The target is a YciI family protein from Streptomyces, and the binder is a nanobody of 126 residues. The site spans one face of a target helix and the neighbouring β-strand surface, where exposed backbone groups are available for hydrogen bonding. All structures and outcomes are computed, and none has been confirmed by experiment.

Target sequence: MSYYVLDYSYVDDYLERRDAYRQAHLDLIRESHRRGDLVMAGAMTEAPPRGLIVWRSDGPGPAEEFVRKDPYVANGLVDKWSIRPWHVVDL

Starting nanobody: EVQLVESGGGLVQPGGSLRLSCAASGRALSDFDMAWFRQAPGQEREFVAGIGAFDGRILYADSVRGRFTNSRDNSKNTLYLQMNSLRAEDTAVYYCAASETYTSSDPIEASDINYWGQGTLVTVSS

Structure prediction before any mutation:
């Protein structure tokens, strides 16, 4: 099990445009969390707007699958995304 | 950590062909977004071709599209670049590159590369 960060660069008007897709997006988040893959998700809405979704999974596959299914990606709210391994400090 | 070793470079006439290989060791190529970059004397490294780790997307710089074919063989842990219709401007040191960042970017950014090979020289001369 490793940590991964899914990083969304949102288009400038994503807050105005997301209403049509937000319920489906949040449902996907909740399902991914219920499966034990998604740890937390949030958005930074100040310019430039970004989304961060943290994963704990056996490889980046669950995060990649999420990107494929995400209505935010399919409908052009996400300008660019990346998935990066995240080496978490033990506290 | 992954080690990348390029081979297959050499001297070729314009219009000729070469096939470059990049043998990886230490980790599987399938774990990375893979790319070829090249560097001519006095120039910065430029993107040539890429293969996405999960989606298998295949990317080419406009200058090589239709002439070069990028592929990989996971059973041999090797990345290939078939270069056809070579031109003098293709003369460069060619680098195999691997990134742990999986991205929607086109091209794959040099700043995202974690591991570089040592390079193999391709010279296209009349």
């Amino acid at each position: 099990m490793s940590y991964y960060v899914l990083d969304y660069s949102y288009v400038d008007d994503y807050l105005e445009r997301r209403d049509a897709y937000r319920q489906a997006h949040l449902d996907l988040i909740r399902e991914s969390h219920r499966r034990g893959d998604l740890v937390m998700a949030g958005a930074m809405t100040e310019a430039p707007p970004r989304g961060l979704i943290v994963w704990r999974s056996d490889g980046p596959g669950p995060a990649e699958e999420f990107v494929r299914k995400d209505p935010y990606v399919a409908n052009g709210l996400v300008d660019k995304w990346s998935i990066r391994p995240w080496h978490v400090v033990d506290l | 950590e992954v080690q990348l070793v390029e081979s297959g470079g050499g001297l070729v006439q314009p219009g000729g062909s070469l096939r470059l290989s990049c043998a990886a060791s230490g980790r599987a190529l399938s774990d990375f977004d893979m790319a070829w970059f090249r560097q001519a004397p006095g120039q910065e490294r430029e993107f040539v071709a890429g293969i996405g780790a999960f989606d298998g997307r295949i990317l080419y710089a406009d200058s090589v599209r239709g002439r070069f074919t990028n592929s990989r063989d996971n059973s041999k842990n090797t990345l290939y670049l078939q270069m056809n219709s070579l031109r003098a401007e293709d003369t460069a040191v060619y680098y195999c590159a691997a990134s742990e960042t999986y991205t929607s970017s086109d091209p794959i950014e040099a700043s995202d590369i974690n591991y570089w090979g040592q390079g193999t020289l391709v010279t296209v001369s009349s």

Numbering is sequential along each chain and follows no antibody scheme. In the starting design, Phe54 of the binder's CDR2 loop rests against Pro60 and Glu64 of the target helix. CDR3 follows the strand, with Glu100 against target Pro85 and Thr101 against target Arg84. Binder Tyr102 touches target Pro60 and Ile83 and shares a backbone hydrogen bond with the latter, while Thr103 and Ser104 both bond to the backbone of target Trp81.

A28S likely leaves binding unchanged. Binder position 28 lies in CDR1, and neither alanine nor serine makes a lasting contact with the target, so the added hydroxyl has no partner there. The starting design is retained.

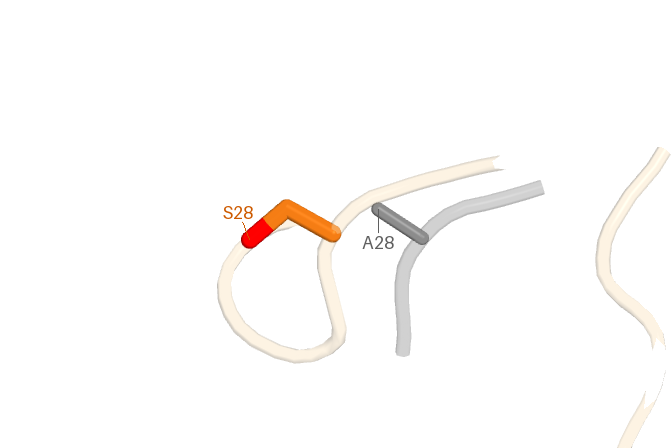
A28S is shown with the old side chain in gray and the new one in orange; target residues, blue in other close-ups, are too distant to be drawn. These views use one predicted model apiece and draw its polar contacts as dashes; the discussion ignores those that don't recur across predictions.

F54I+Y102F is predicted to weaken binding. It replaces the binder ring lying against target Pro60 and Glu64 with a smaller, branched side chain, and removes the hydroxyl from the tyrosine that touches target Pro60 and Ile83. The variant has no reliable placement on the target. Poorer packing against the helix is one possible cause, but the two effects cannot be separated, and neither mutation is kept.

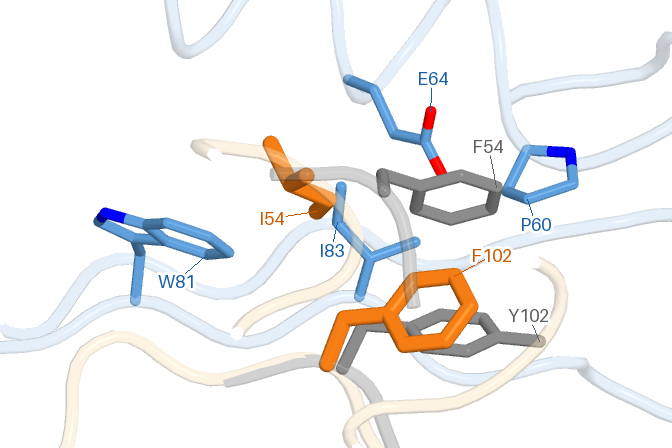
F54I+Y102F is shown with target Pro60, Glu64, Trp81 and Ile83.

The S104G variant's predicted affinity falls sharply. Ser104 in CDR3 lies against target Trp81 and bonds to its backbone through both main chain and side chain. Glycine removes the hydroxyl and makes the loop more flexible, either of which could explain why no convincing bound arrangement emerges.

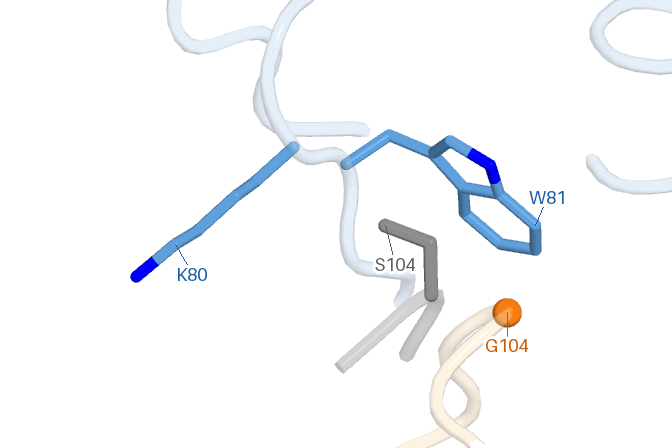
S104G is shown beside target Lys80 and Trp81.

T103A ranks far below the starting design in predicted binding. The binder's threonine forms a hydrogen bond to the backbone of target Trp81, which an alanine side chain cannot make, and the variant's position on the target is uncertain. The loss may reflect that bond or the preference of a β-branched residue for an extended backbone. Thr103 stays.

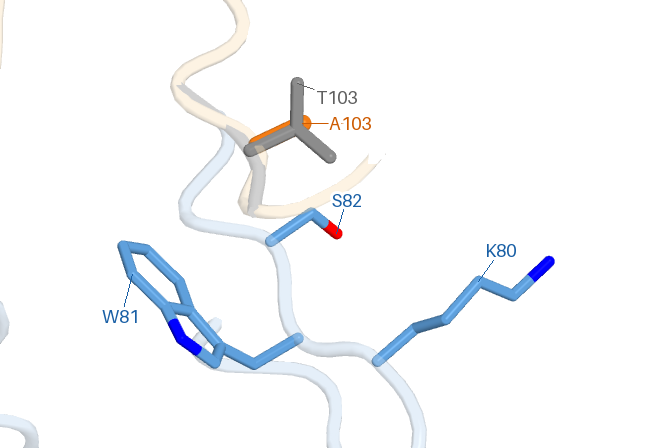
T103A is shown with target Lys80, Trp81 and Ser82.

G52L amounts to a predicted improvement in binding. Neither glycine nor leucine at this CDR2 position is in steady contact with the target, but the surrounding interface shifts. Binder Phe54 leaves target Pro60, settles against Val67 and Arg68, and gains a backbone hydrogen bond to Arg68. Meanwhile, binder Tyr102 loses its packing against target Ile83, and Thr103 loses its bond to target Trp81, so that bond appears dispensable in this arrangement. Leucine may act by filling space within the nanobody or restricting CDR2, thereby repositioning Phe54. G52L is carried forward as the best design so far.

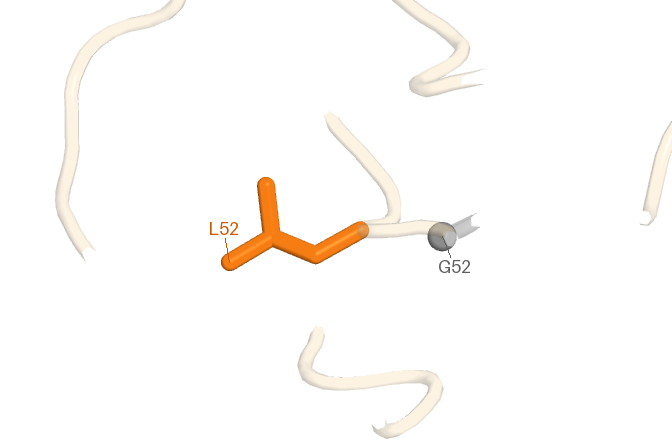
G52L is shown with no target residue near enough to be drawn.

For E100I+S104Y, the likely result is much worse binding than with G52L alone. The design replaces the acidic binder residue beside target Pro85 with a hydrophobic one, and puts a large ring where serine bonds to target Trp81. No dependable complex is modelled. Crowding at the strand is plausible, although this pair alone cannot show which mutation is responsible, and both are dropped.

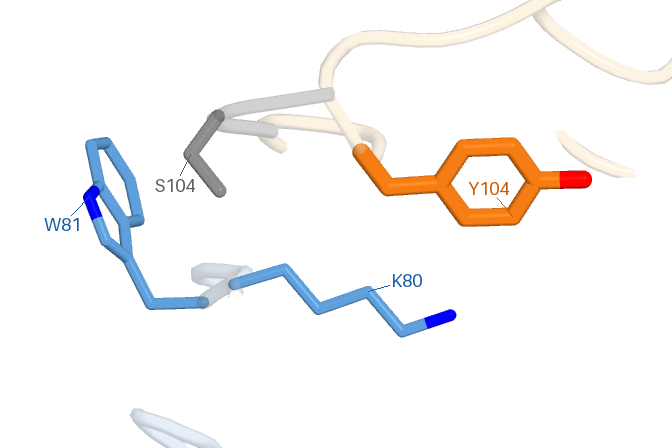
S104Y is shown near target Lys80 and Trp81, with the variant laid onto the earlier design's pose.

E100Q is expected to weaken binding severely. Glutamine has almost the same size and shape as the binder glutamate that lies against target Pro85, yet the variant finds no well-defined position. That contact does not explain so large an effect. The negative charge may matter, either to the shape of CDR3 or to its approach to a strand carrying target Lys80 and Arg84.

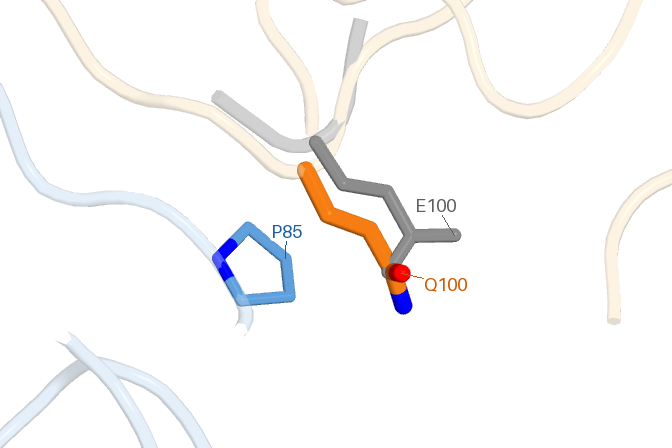
E100Q is shown next to target Pro85.

The computed affinity of the F54L+D112P variant drops steeply. In the best design so far, binder Phe54 contacts target Glu64, Val67, Arg68 and Trp81, and Asp112 in CDR3 forms a salt bridge with target Arg84. Leucine offers less surface than the ring, while proline removes the charge and constrains the backbone. Either could account for the lack of a credible bound pose, and neither is kept.

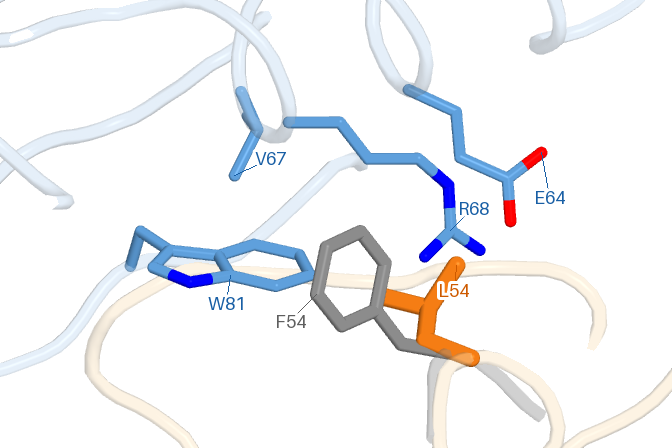
F54L is shown with target Glu64, Val67, Arg68 and Trp81, with the variant superimposed on the earlier design's pose.

Y102D falls far below the best design so far in predicted binding. Binder Tyr102 rests on target Pro60 and Glu64 while its backbone pairs with target Ile83. With aspartate, the nanobody cannot be placed reliably. A short acidic side chain probably gives up the packing against the helix and brings a repelling charge toward Glu64.

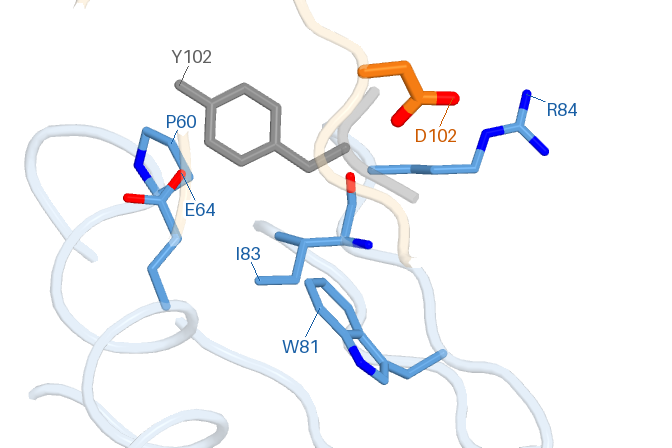
Y102D is shown among target Pro60, Glu64, Trp81, Ile83 and Arg84.

S104Y on its own represents a large predicted loss of binding. The variant has no settled arrangement in which to trace the former contacts with target Trp81. This mutation is therefore damaging even without E100I. Together with the glycine result, it suggests that binder position 104 needs a hydroxyl held close to the main chain, whereas tyrosine carries its own at the far end of a bulky ring.

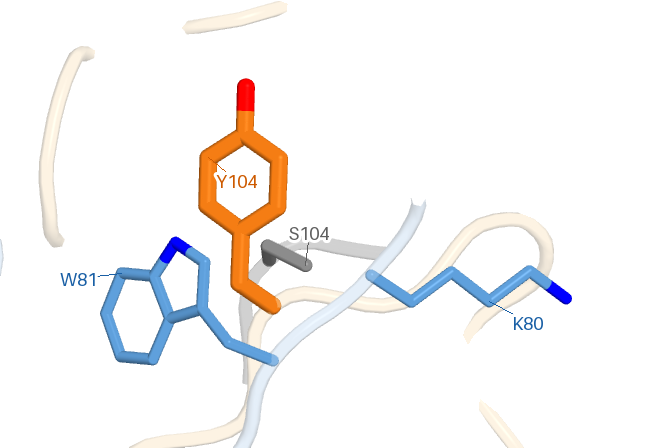
S104Y is shown beside target Lys80 and Trp81.

T101E likely makes binding much worse. Binder Thr101 lies against target Arg84, so a glutamate could in principle form a salt bridge, but no trustworthy complex results. The compact, β-branched threonine may support the extended shape of CDR3 better, and a second acid directly after binder Glu100 may also be unfavorable. An opposite charge nearby is not enough to make a substitution useful.

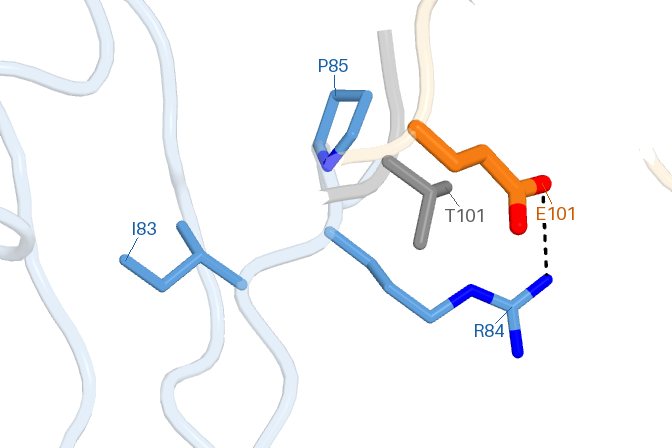
T101E is shown with target Ile83, Arg84 and Pro85.

Y102R is predicted to strengthen binding. The binder's arginine keeps the backbone hydrogen bond to target Ile83, packs against Ile83 and Glu64, and adds a salt bridge with Glu64, although the contact with target Pro60 is lost. Its long side chain seems to replace much of the tyrosine's packing while delivering a positive charge to the acidic helix residue, which also fits the poor result with aspartate. G52L+Y102R becomes the best design so far.

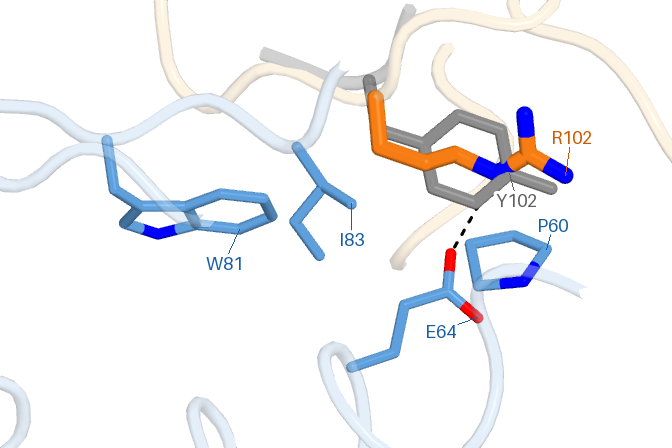
Y102R is shown with target Pro60, Glu64, Trp81 and Ile83.

The modelled affinity of the F54M+R102K variant decreases. Methionine touches the same target residues as binder Phe54 but loses the backbone hydrogen bond to Arg68. Lysine retains only the backbone bond to target Ile83, without the arginine's packing or its salt bridge to target Glu64. Positive charge alone may therefore be insufficient at position 102, though either mutation could cause the decline. Phe54 and Arg102 are retained.

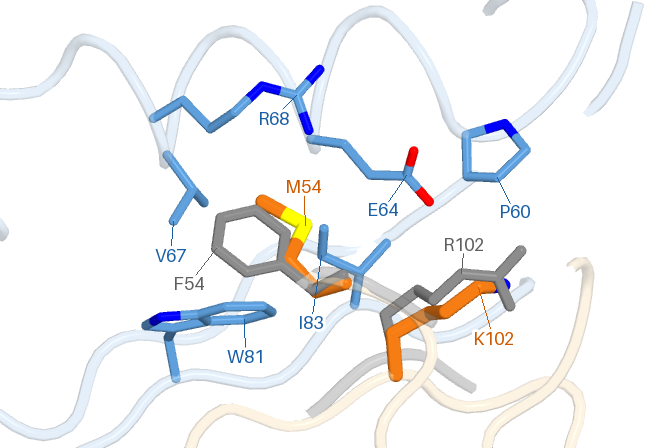
F54M+R102K is shown with target Pro60, Glu64, Val67, Arg68, Trp81 and Ile83.

S105G comes out about level with the best design so far in predicted binding. Ser105 in CDR3 only grazes target Lys80, and glycine makes no persistent contact. The substitution that is so costly at position 104 is tolerated one residue later, presumably because this serine contributes little to the interface. It is not carried forward.

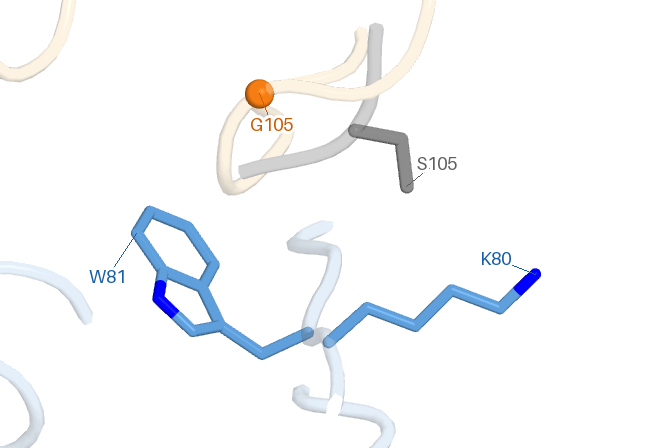
S105G is shown near target Lys80 and Trp81.

A28S, now added to G52L+Y102R, is again neutral for predicted binding. This CDR1 position still does not engage the target with either side chain, despite the changes in the other loops. Alanine is kept.

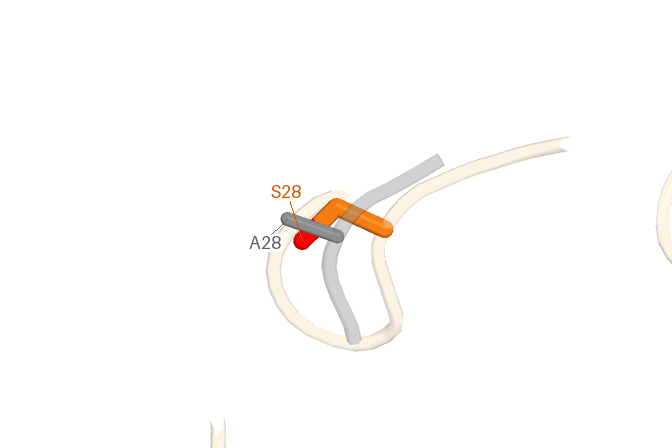
A28S is shown with no target residue within drawing distance.

For F54Y, the likely outcome is worse binding. The binder's tyrosine preserves the packing against target Glu64, Val67, Arg68 and Trp81, as well as the backbone bond to Arg68, so the contacts do not explain the difference. One possibility is that the added hydroxyl is partly shielded from water without gaining a partner. Phenylalanine remains in place.

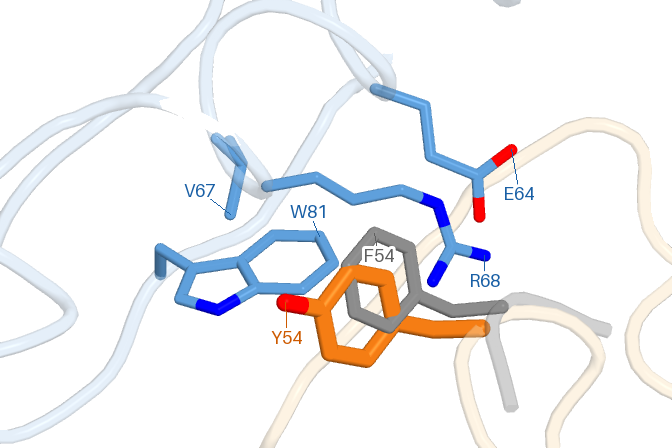
F54Y is shown with target Glu64, Val67, Arg68 and Trp81.

E100I+D112Y weakens the modelled binding. Isoleucine sits against target Pro85, which binder Glu100 only brushes in the best design so far, and tyrosine lies against target Arg84 in place of the salt bridge made by binder Asp112. The added packing apparently does not make up for removing two negative charges beside a basic strand. The share of each mutation is unresolved, and neither is adopted.

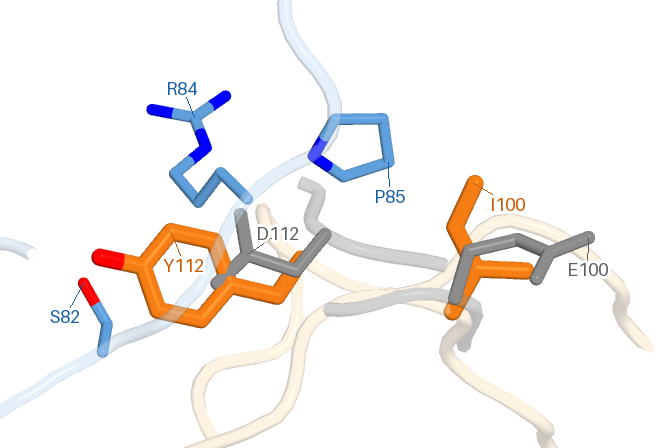
E100I+D112Y is shown with target Ser82, Arg84 and Pro85.

The S104M variant's expected affinity is greatly reduced. Methionine cannot reproduce the hydrogen bond from the binder's serine hydroxyl to the backbone of target Trp81, and the complex again becomes ill-defined. With glycine, tyrosine and methionine all faring badly, the position appears to depend on both small size and a closely placed polar group.

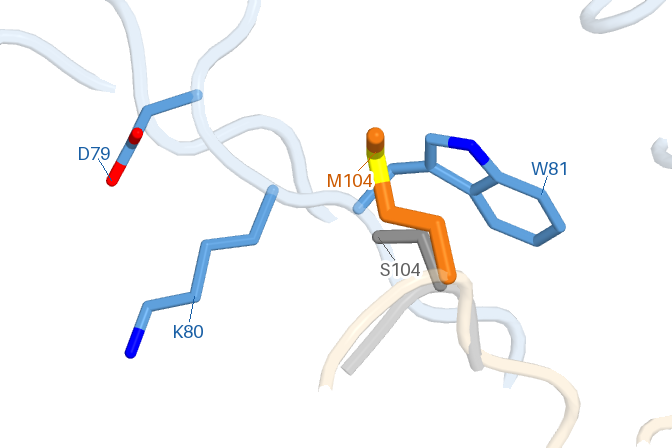
S104M is shown beside target Asp79, Lys80 and Trp81.

D33T+I113V ranks far above the best design so far in predicted binding. Neither binder position 33 in CDR1 nor position 113 in CDR3 has a stable target contact before or after the change. Elsewhere, binder Glu100 gains a hydrogen bond to target Tyr4, and Arg102 gains packing against target Pro60 and Trp81, giving up its packing against Glu64 while keeping the salt bridge. Removing a charge and trimming a hydrophobic side chain may let the loops settle differently, but neither mutation is tested alone, so the gain belongs to the pair. Both are kept.

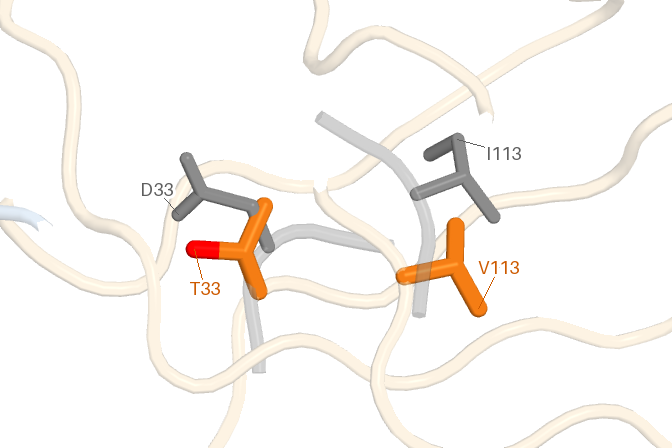
D33T+I113V is shown with no target residue close enough to appear.

The best design overall is D33T+G52L+Y102R+I113V. It is predicted to bind far better than the starting nanobody, and its interface is modelled with confidence.

Final sequence: EVQLVESGGGLVQPGGSLRLSCAASGRALSDFTMAWFRQAPGQEREFVAGILAFDGRILYADSVRGRFTNSRDNSKNTLYLQMNSLRAEDTAVYYCAASETRTSSDPIEASDVNYWGQGTLVTVSS

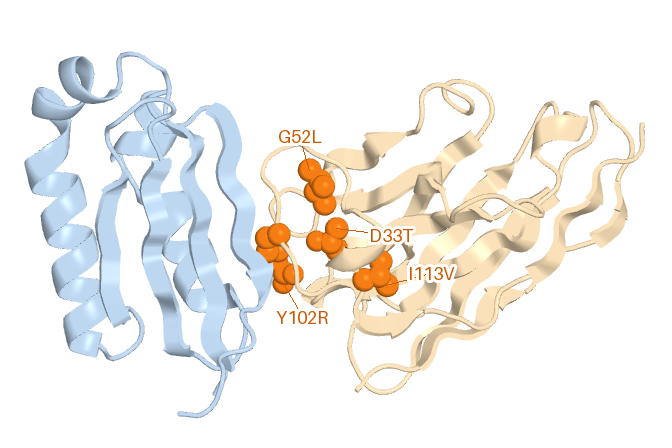
The whole final complex is shown with the target in pale blue, the binder in pale orange and the side chains that differ from the start as orange spheres.

Against this target, the predictions favor a binder that pairs its CDR3 backbone with target Trp81 and Ile83 while covering the adjacent helix. On the helix side, they prefer phenylalanine at binder position 54, against target Glu64, Val67, Arg68 and the nearby Trp81, and arginine at 102, which combines packing with a salt bridge to Glu64. Along the strand, they prefer small hydroxyl-bearing residues, namely serine at 104 and threonine at 101 and 103. Acidic binder residues complete the interface: Glu100 bonds to target Tyr4, Asp112 pairs with target Arg84, and Asp106, which is never varied, pairs with target Lys80. Positions outside direct contact also matter, with leucine at 52 and the combination of Thr33 and Val113 favored, probably through their influence on loop shape.

The predictions disfavor glycine or bulky residues at binder position 104, alanine at 103, acids at 101 or 102, and designs that remove the negative charges at 100 or 112. Even conservative mutations such as E100Q and F54Y carry a predicted cost, whereas the small substitutions tried at positions 28 and 105 make little difference.